# Designing a minibinder for a NifU N-terminal domain protein

The target is a NifU N-terminal domain-containing protein from Holophagaceae, of a family involved in iron-sulfur cluster assembly. Its binding site spans several loops, the face of neighbouring strands and part of a helix.

Target sequence, possibly one domain of the protein: MLPSSIGFRLVPGNFSPMKGADLHGRAQEGGCGHALDLWLKVEDGRVAAGSYTTDGCESFVICGSLVAHLVRGRTLQEAAAMDVEDVLEALGDGDDASYHSAELAVDALRDALANPWPAPGPRP

Starting binder, 65 residues: LSELYRRFRRIADELLSRGYSGNEAYGAAYAVKEELLRSGKASAEEVHRAFRRFREDFIRDWLRQ

Modelled complex:
């Protein structure tokens, strides 16, 4: 039986890949460093939901969770304007590891937003 | 596949078979990875390599459904 402190204690509900996501981004540290993936669902030009995964430390989990939460409700343009300072402010008391983790999460967000919307064509 | 990879896979698959969500399954494997790194019971390089492969496979398999 898995201990509750390992599998269930504080697992965010968005710590997984997202089926049916509209956007997907990834950021990776240089070399063989850690990666963070971000998935976004978009409705009416706004971020409706976000999820993420990482193989990094808990600082990456926290920052990925914050970015996925903070982008909800924003237009894609507003989401693109999010920067590391927004994540650090939401985090509260950051250190050097928090800055790096926030950078990676923001980079993954920007990578996701750099993907084109569904192919151009007749729009309603 | 390494023994560590199979351990991460087994943990996630067991939870999914019991009806737990993707975030719970991935989170449990992640927690084991962190404990291995903290405890020093396996080399950090081997743990990172195995978990990275597990994560890539988990993403692929999850999205294929």
């Amino acid at each position: 039986m898995l201990p509750s402190s390992i599998g269930f204690r504080l697992v965010p509900g968005n710590f997984s890949p997202m089926k049916g996501a509209d956007l997907h981004g990834r950021a990776q540290e240089g070399g063989c460093g850690h990666a963070l993936d971000l998935w976004l669902k978009v409705e009416d030009g706004r971020v409706a939901a976000g999820s993420y995964t990482t193989d990094g430390c808990e600082s990456f989990v926290i920052c990925g969770s914050l970015v996925a939460h903070l982008v909800r409700g924003r237009t894609l343009q507003e989401a693109a304007a999010m920067d590391v300072e927004d994540v650090l402010e939401a985090l509260g008391d950051g250190d050097d590891a928090s800055y790096h983790s926030a950078e990676l999460a923001v980079d993954a967000l920007r990578d996701a937003l750099a993907n084109p919307w569904p192919a151009p064509g007749p729009r309603p | 596949l390494s023994e560590l990879y199979r351990r991460f896979r087994r943990i996630a698959d067991e939870l999914l078979s019991r009806g737990y969500s993707g975030n719970e399954a991935y989170g449990a494997a992640y927690a084991v990875k962190e404990e291995l790194l903290r405890s020093g019971k396996a080399s950090a390089e081997e743990v990172h390599r195995a978990f990275r492969r597990f994560r890539e496979d988990f993403i692929r398999d999850w999205l294929r459904q």

The binder's helix 2 lies against target Phe15 and the stretch from Thr53 to Glu58. Its helix 3 runs from target His34 and Asp55 across the strands to Pro17 and Trp39. All structures and binding outcomes here are computed, and none has been measured. Each variant makes one replacement in the best design so far and is compared with it.

## The target's loops

Binder Asn23 rests against target Gly13 and Phe15 and hydrogen-bonds to the Pro12 backbone. True or false: the N23S variant would outperform the starting design in predicted binding.

Prediction: True, it is expected to outperform it. Ser23 keeps the packing and bonds to the target's Phe15 backbone instead, so the shorter side chain may fit this loop more comfortably. N23S is carried forward.

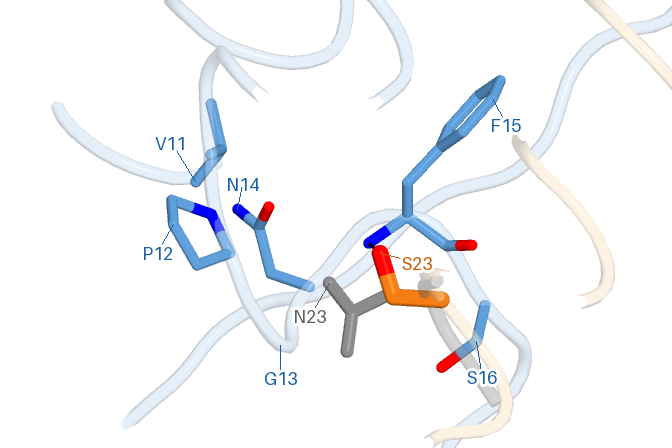
N23S, with the old side chain in gray, the new one in orange, and target residues including Pro12, Gly13 and Phe15 in blue. Here and below, any dashes link polar atoms that lie close in one sampled model; the text goes by what most predictions agree on, which may be fewer bonds.

Binder Leu63, late in helix 3, lies against target Pro17 and Trp39. Does L63K improve modelled binding?

Prediction: No, it makes modelled binding far worse. Lys63 finds no lasting contact, although binder Gln65 now meets target Lys19. A charged side chain is probably a poor substitute for leucine beside these two rings.

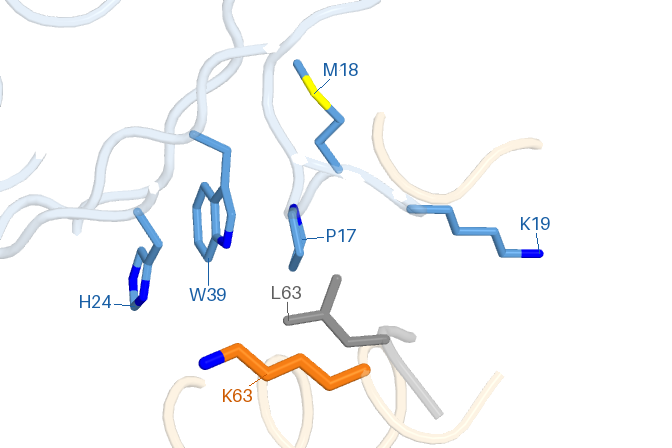
L63K beside target Pro17, Met18, Lys19 and Trp39.

Binder Arg52, also in helix 3, forms a salt bridge with target Asp55. How does R52F look for binding?

Prediction: Poor; computed binding deteriorates sharply. Phe52 only grazes Asp55. An uncharged ring cannot pair with the carboxylate as arginine does, which likely explains the loss.

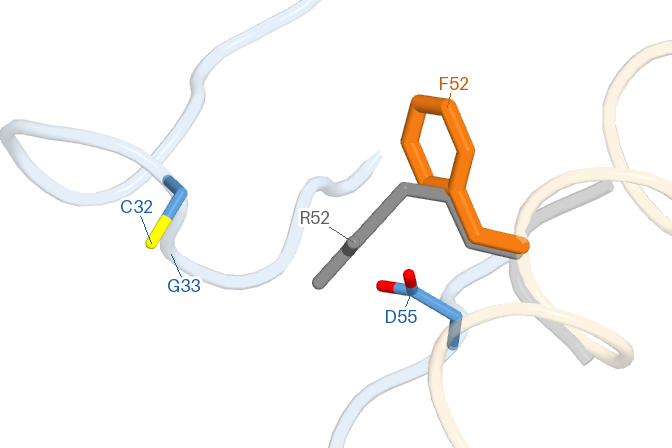
R52F beside target Cys32, Gly33 and Asp55.

## Around target Phe15 and Asp55

Binder Tyr26, in helix 2, sits against target Phe15 and Thr53 and hydrogen-bonds to the Thr54 backbone. True or false: the Y26R variant would outperform the best design so far in predicted binding.

Prediction: False, it is expected to underperform badly. The variant cannot be placed reliably on the target, so its contacts are unknown. One possibility is that this packed position cannot accommodate a charge.

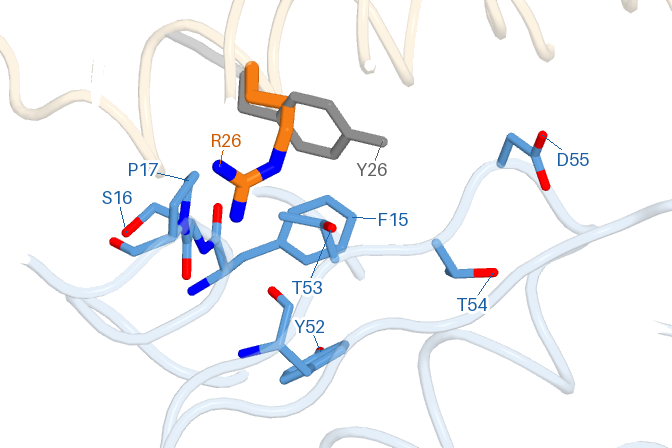
Y26R, laid onto the earlier design's pose, near target Phe15, Thr53 and Thr54.

R52E puts an acid in place of the binder arginine that pairs with target Asp55. Does it improve modelled binding?

Prediction: No, modelled binding becomes much worse. Glu52 sits close to Asp55, presumably turning attraction into repulsion. Together with R52F, this suggests that the positive charge matters here.

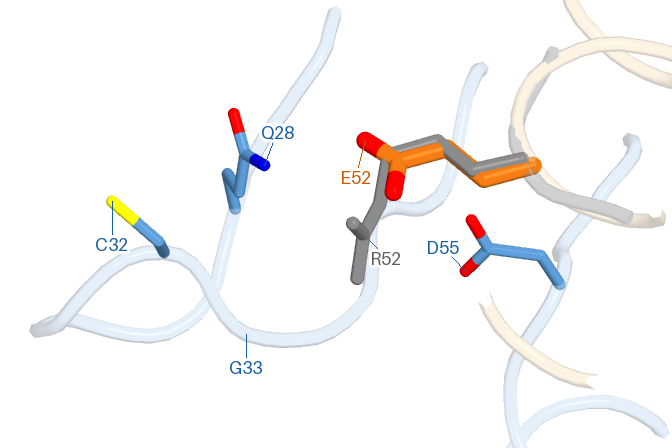
R52E with target Gln28, Cys32, Gly33 and Asp55.

Binder Tyr30 contacts target Phe15 and Val61 and hydrogen-bonds to the backbone of Gly56, Cys57 and Glu58. How does Y30Q look for binding?

Prediction: Poor; predicted binding falls steeply, and no trustworthy arrangement of the complex emerges. Glutamine can form hydrogen bonds, but it probably lacks the reach and flat surface that let tyrosine bond and pack at once.

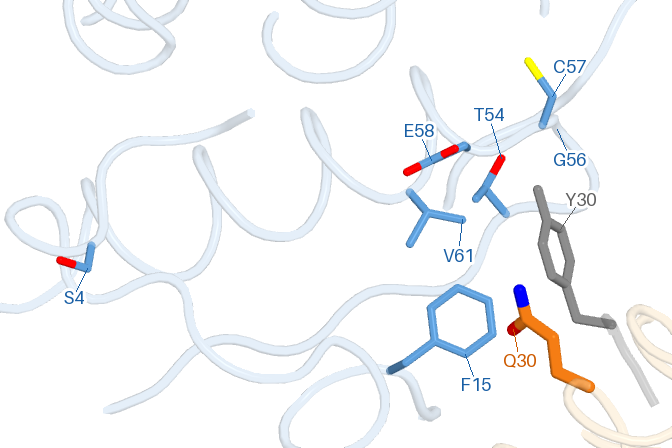
Y30Q near target Phe15, Gly56, Cys57, Glu58 and Val61.

Binder Gly27, in helix 2, only brushes target Phe15. True or false: the G27F variant would beat the best design so far in computed binding.

Prediction: False, it is expected to fall far behind. Phe27 packs against target Val11 and Phe15, and binder Ser23 gains a hydrogen bond to the target's Gly13 backbone. These added contacts do not explain the loss, though a large ring may crowd a spot where the helix needs to lie close.

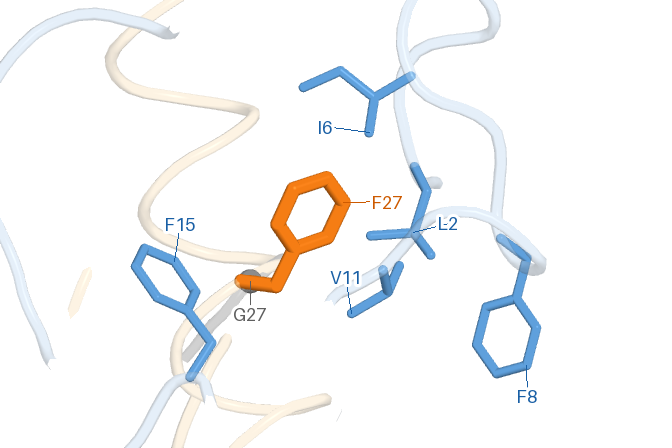
G27F among target Leu2, Ile6, Phe8, Val11 and Phe15.

Binder Gly22, earlier in the same helix, makes glancing contact with target Phe15 and Ser16. Does G22Q improve predicted binding?

Prediction: No, it makes predicted binding worse. Gln22 touches the same residues just as lightly, while the backbone of binder Gln65 gains a hydrogen bond to target Lys19. The contacts leave the decline unexplained.

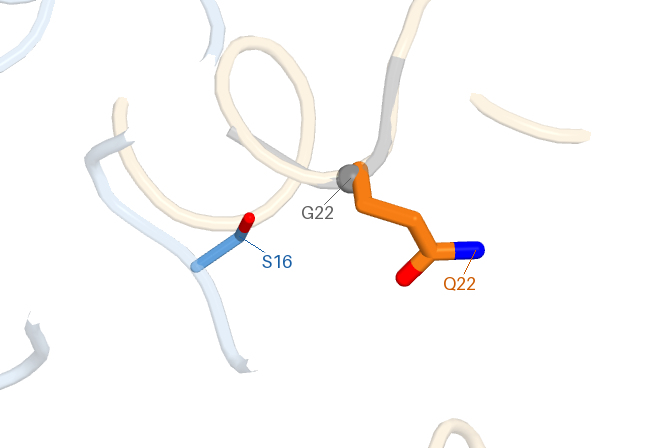
G22Q next to target Ser16.

## Helix 3 against target Pro17 and the strands

L63D places a short acidic side chain where binder Leu63 meets target Pro17 and Trp39. How does it look for binding?

Prediction: Poor; modelled binding deteriorates. Asp63 gives up both contacts and merely skims target Met18. Since either charge does harm here, lost nonpolar packing is the likely common cause.

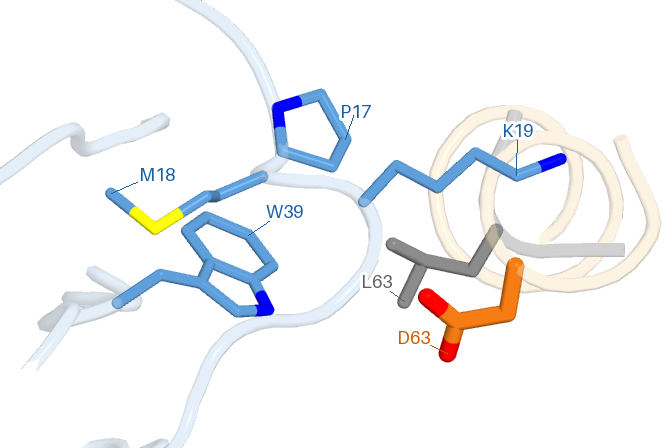
L63D with target Pro17, Met18, Lys19 and Trp39.

Binder Ile59 also nestles against target Pro17 and Trp39. True or false: the I59L variant would outperform the best design so far in predicted binding.

Prediction: False, it is expected to do far worse. Its placement on the target is too uncertain to assign contacts. Leucine matches isoleucine in size and greasiness, so the different position of its branch may be the trouble.

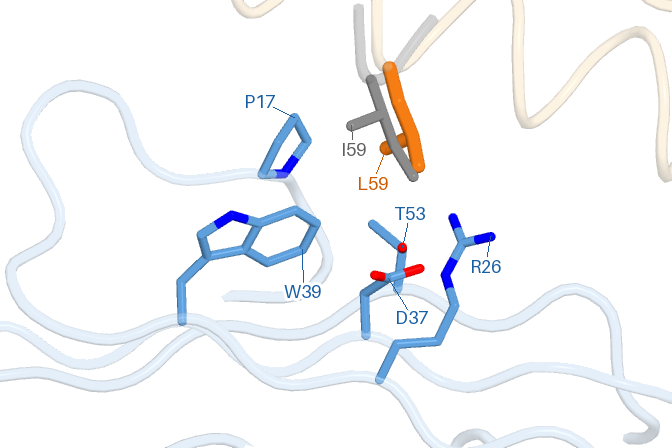
I59L near target Pro17, Asp37 and Trp39.

Binder Arg55 lies along target Ala35, Thr53, Thr54 and Asp55, hydrogen-bonds to Thr53 and forms a salt bridge with Asp37. It also sits near the like charge of target Arg26. Does R55H improve computed binding?

Prediction: No, it makes computed binding far worse. His55 still meets target Thr53, Thr54 and Asp55, but the salt bridge, the hydrogen bonds and the Ala35 contact are gone. Those losses apparently outweigh any relief from charge repulsion.

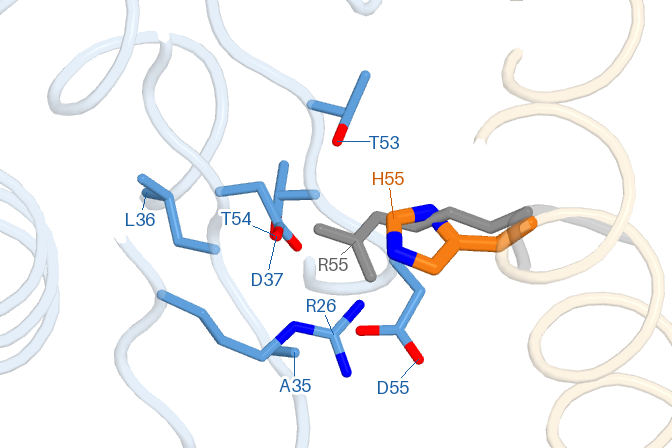
R55H with target Arg26, Ala35, Asp37, Thr53 and Asp55.

## Along helix 2

Binder Glu35 has no consistent contact with the target. How does the charge reversal E35K look for binding?

Prediction: Poor; predicted binding weakens. Lys35 has no consistent partner on the target either, so direct contacts offer no explanation. The binder's own charge balance might be involved.

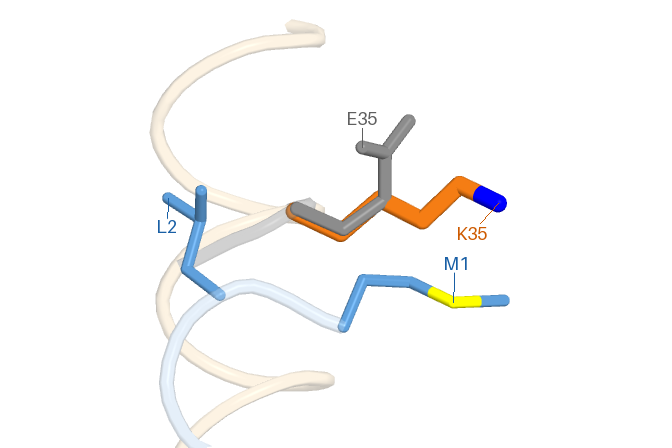
E35K with target Met1 and Leu2.

Binder Glu24 likewise makes no lasting contact with the target. True or false: the E24Q variant would surpass the best design so far in modelled binding.

Prediction: False, the two are expected to roughly tie. Gln24 also stays unengaged, suggesting that this charge matters little. The best design so far still carries only N23S.

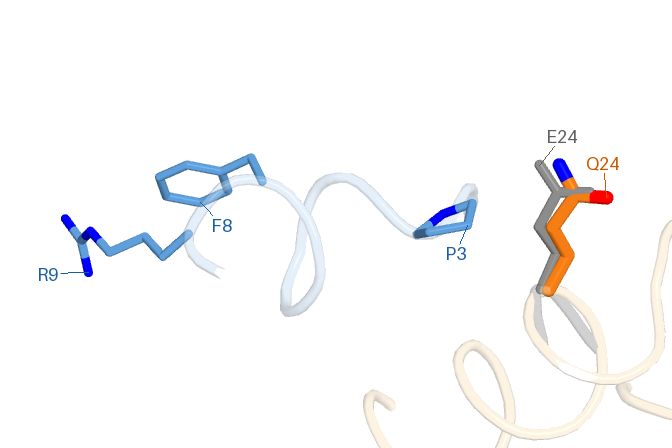
E24Q with target Pro3, Phe8 and Arg9.

Y26F removes the hydroxyl through which binder Tyr26 bonds to the target's Thr54 backbone, leaving the ring that meets Phe15 and Thr53. Does it improve predicted binding?

Prediction: Yes, predicted binding improves. Phe26 keeps both packing contacts without the hydrogen bond. That bond may not have repaid the cost of taking a hydroxyl out of water. Y26F is carried forward alongside N23S.

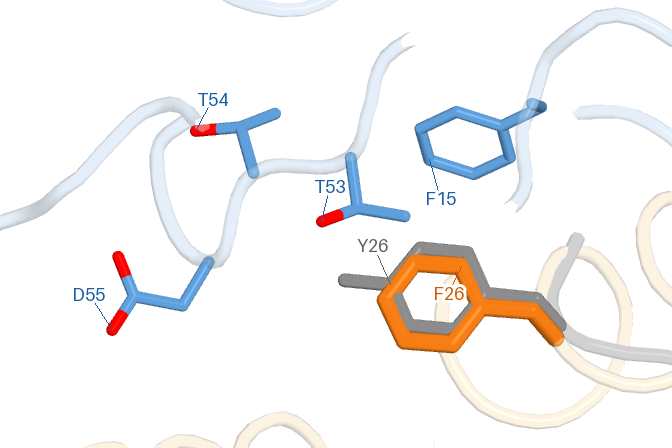
Y26F beside target Phe15, Thr53, Thr54 and Asp55.

## Packing across both helices

I59M puts an unbranched side chain where binder Ile59 contacts target Pro17 and Trp39. How does it look for binding?

Prediction: Unremarkable, with computed binding about unchanged. Met59 keeps both contacts and also reaches target Asp37. Its flexibility may let it settle into a space that leucine's forked end fits badly. Isoleucine stays.

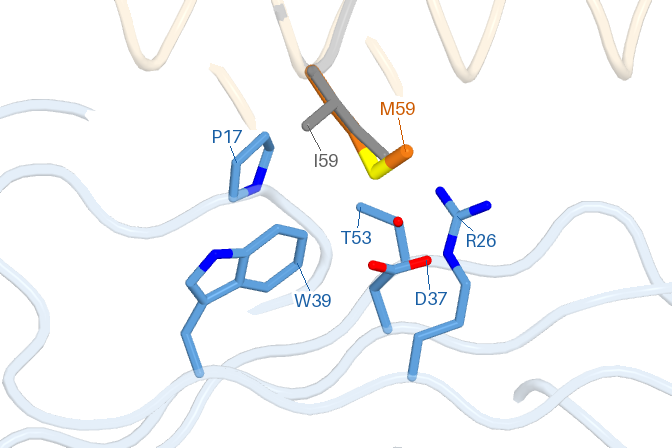
I59M near target Pro17, Asp37 and Trp39.

Binder Phe26 now rests on target Phe15 and Thr53. True or false: the F26M variant would outperform the best design so far in predicted binding.

Prediction: False, the two are expected to be about level. Met26 touches the same residues, although binder Arg55 loses its contact with target Ala35. The position seems to call for nonpolar bulk, with or without a ring. Phenylalanine is kept.

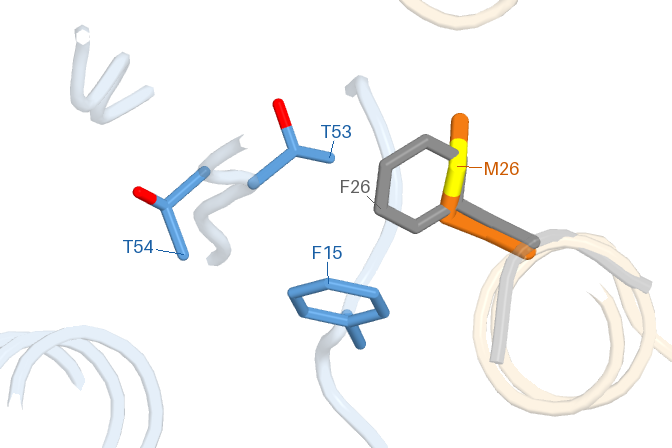
F26M beside target Phe15, Thr53 and Thr54.

In the best design so far, binder Tyr30 touches target Pro3, Phe15, Gly56 and Val61 and bonds to the backbone from Gly56 to Glu58. Does Y30V improve modelled binding?

Prediction: No, it makes modelled binding far worse. Val30 meets only target Asp55, and the binder shifts. Binder Lys33 trades its bond to target Gly56 for packing and a salt bridge with Asp55, and binder His48 reaches target Cys32. Meanwhile binder Ser23 loses target Gly13, and binder Phe26 loses target Thr53. Taken with Y30Q, this suggests that the tyrosine holds the binder in position.

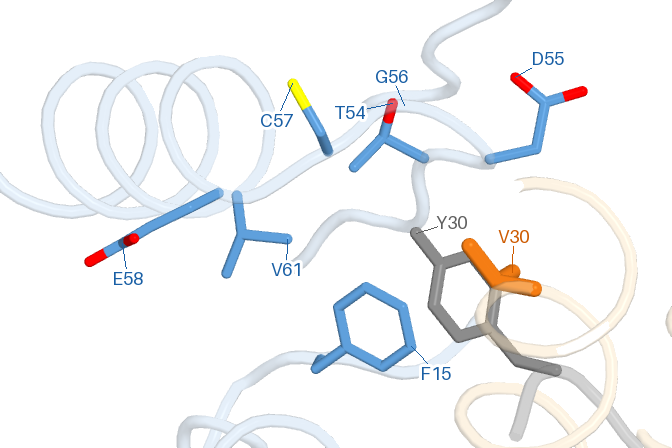
Y30V near target Phe15, Asp55, Gly56, Glu58 and Val61.

## What this target wants from a binder

The best design overall combines N23S and Y26F. It is predicted to bind far better than the starting design, with a confidently modelled interface.

Final sequence: LSELYRRFRRIADELLSRGYSGSEAFGAAYAVKEELLRSGKASAEEVHRAFRRFREDFIRDWLRQ

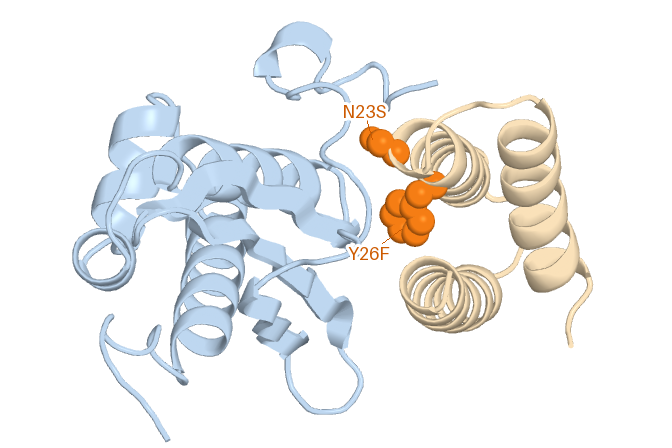
The whole final complex, with the target in pale blue, the binder in pale orange, and the N23S and Y26F side chains as orange spheres.

On the binder's helix 2, the predictions favor a close fit around target Phe15: a small polar serine at 23, a nonpolar phenylalanine or methionine at 26, and glycine over the larger residues tried at 22 and 27. At 30 they favor tyrosine, whose ring packs while its hydroxyl reaches the target backbone from Gly56 to Glu58.

On helix 3, they favor arginines at 52 and 55, paired with target Asp55 and Asp37 respectively. The target's Pro17 and Trp39 patch is best served by nonpolar side chains, with isoleucine or methionine at binder position 59 and leucine at 63.

The predictions argue against giving the binder arginine at 26, either charge at 63, leucine at 59 or lysine at 35, and against giving up Tyr30, Arg52 or Arg55. Extra contacts alone are a poor guide, since both predicted gains come from slightly smaller side chains that preserve the existing packing.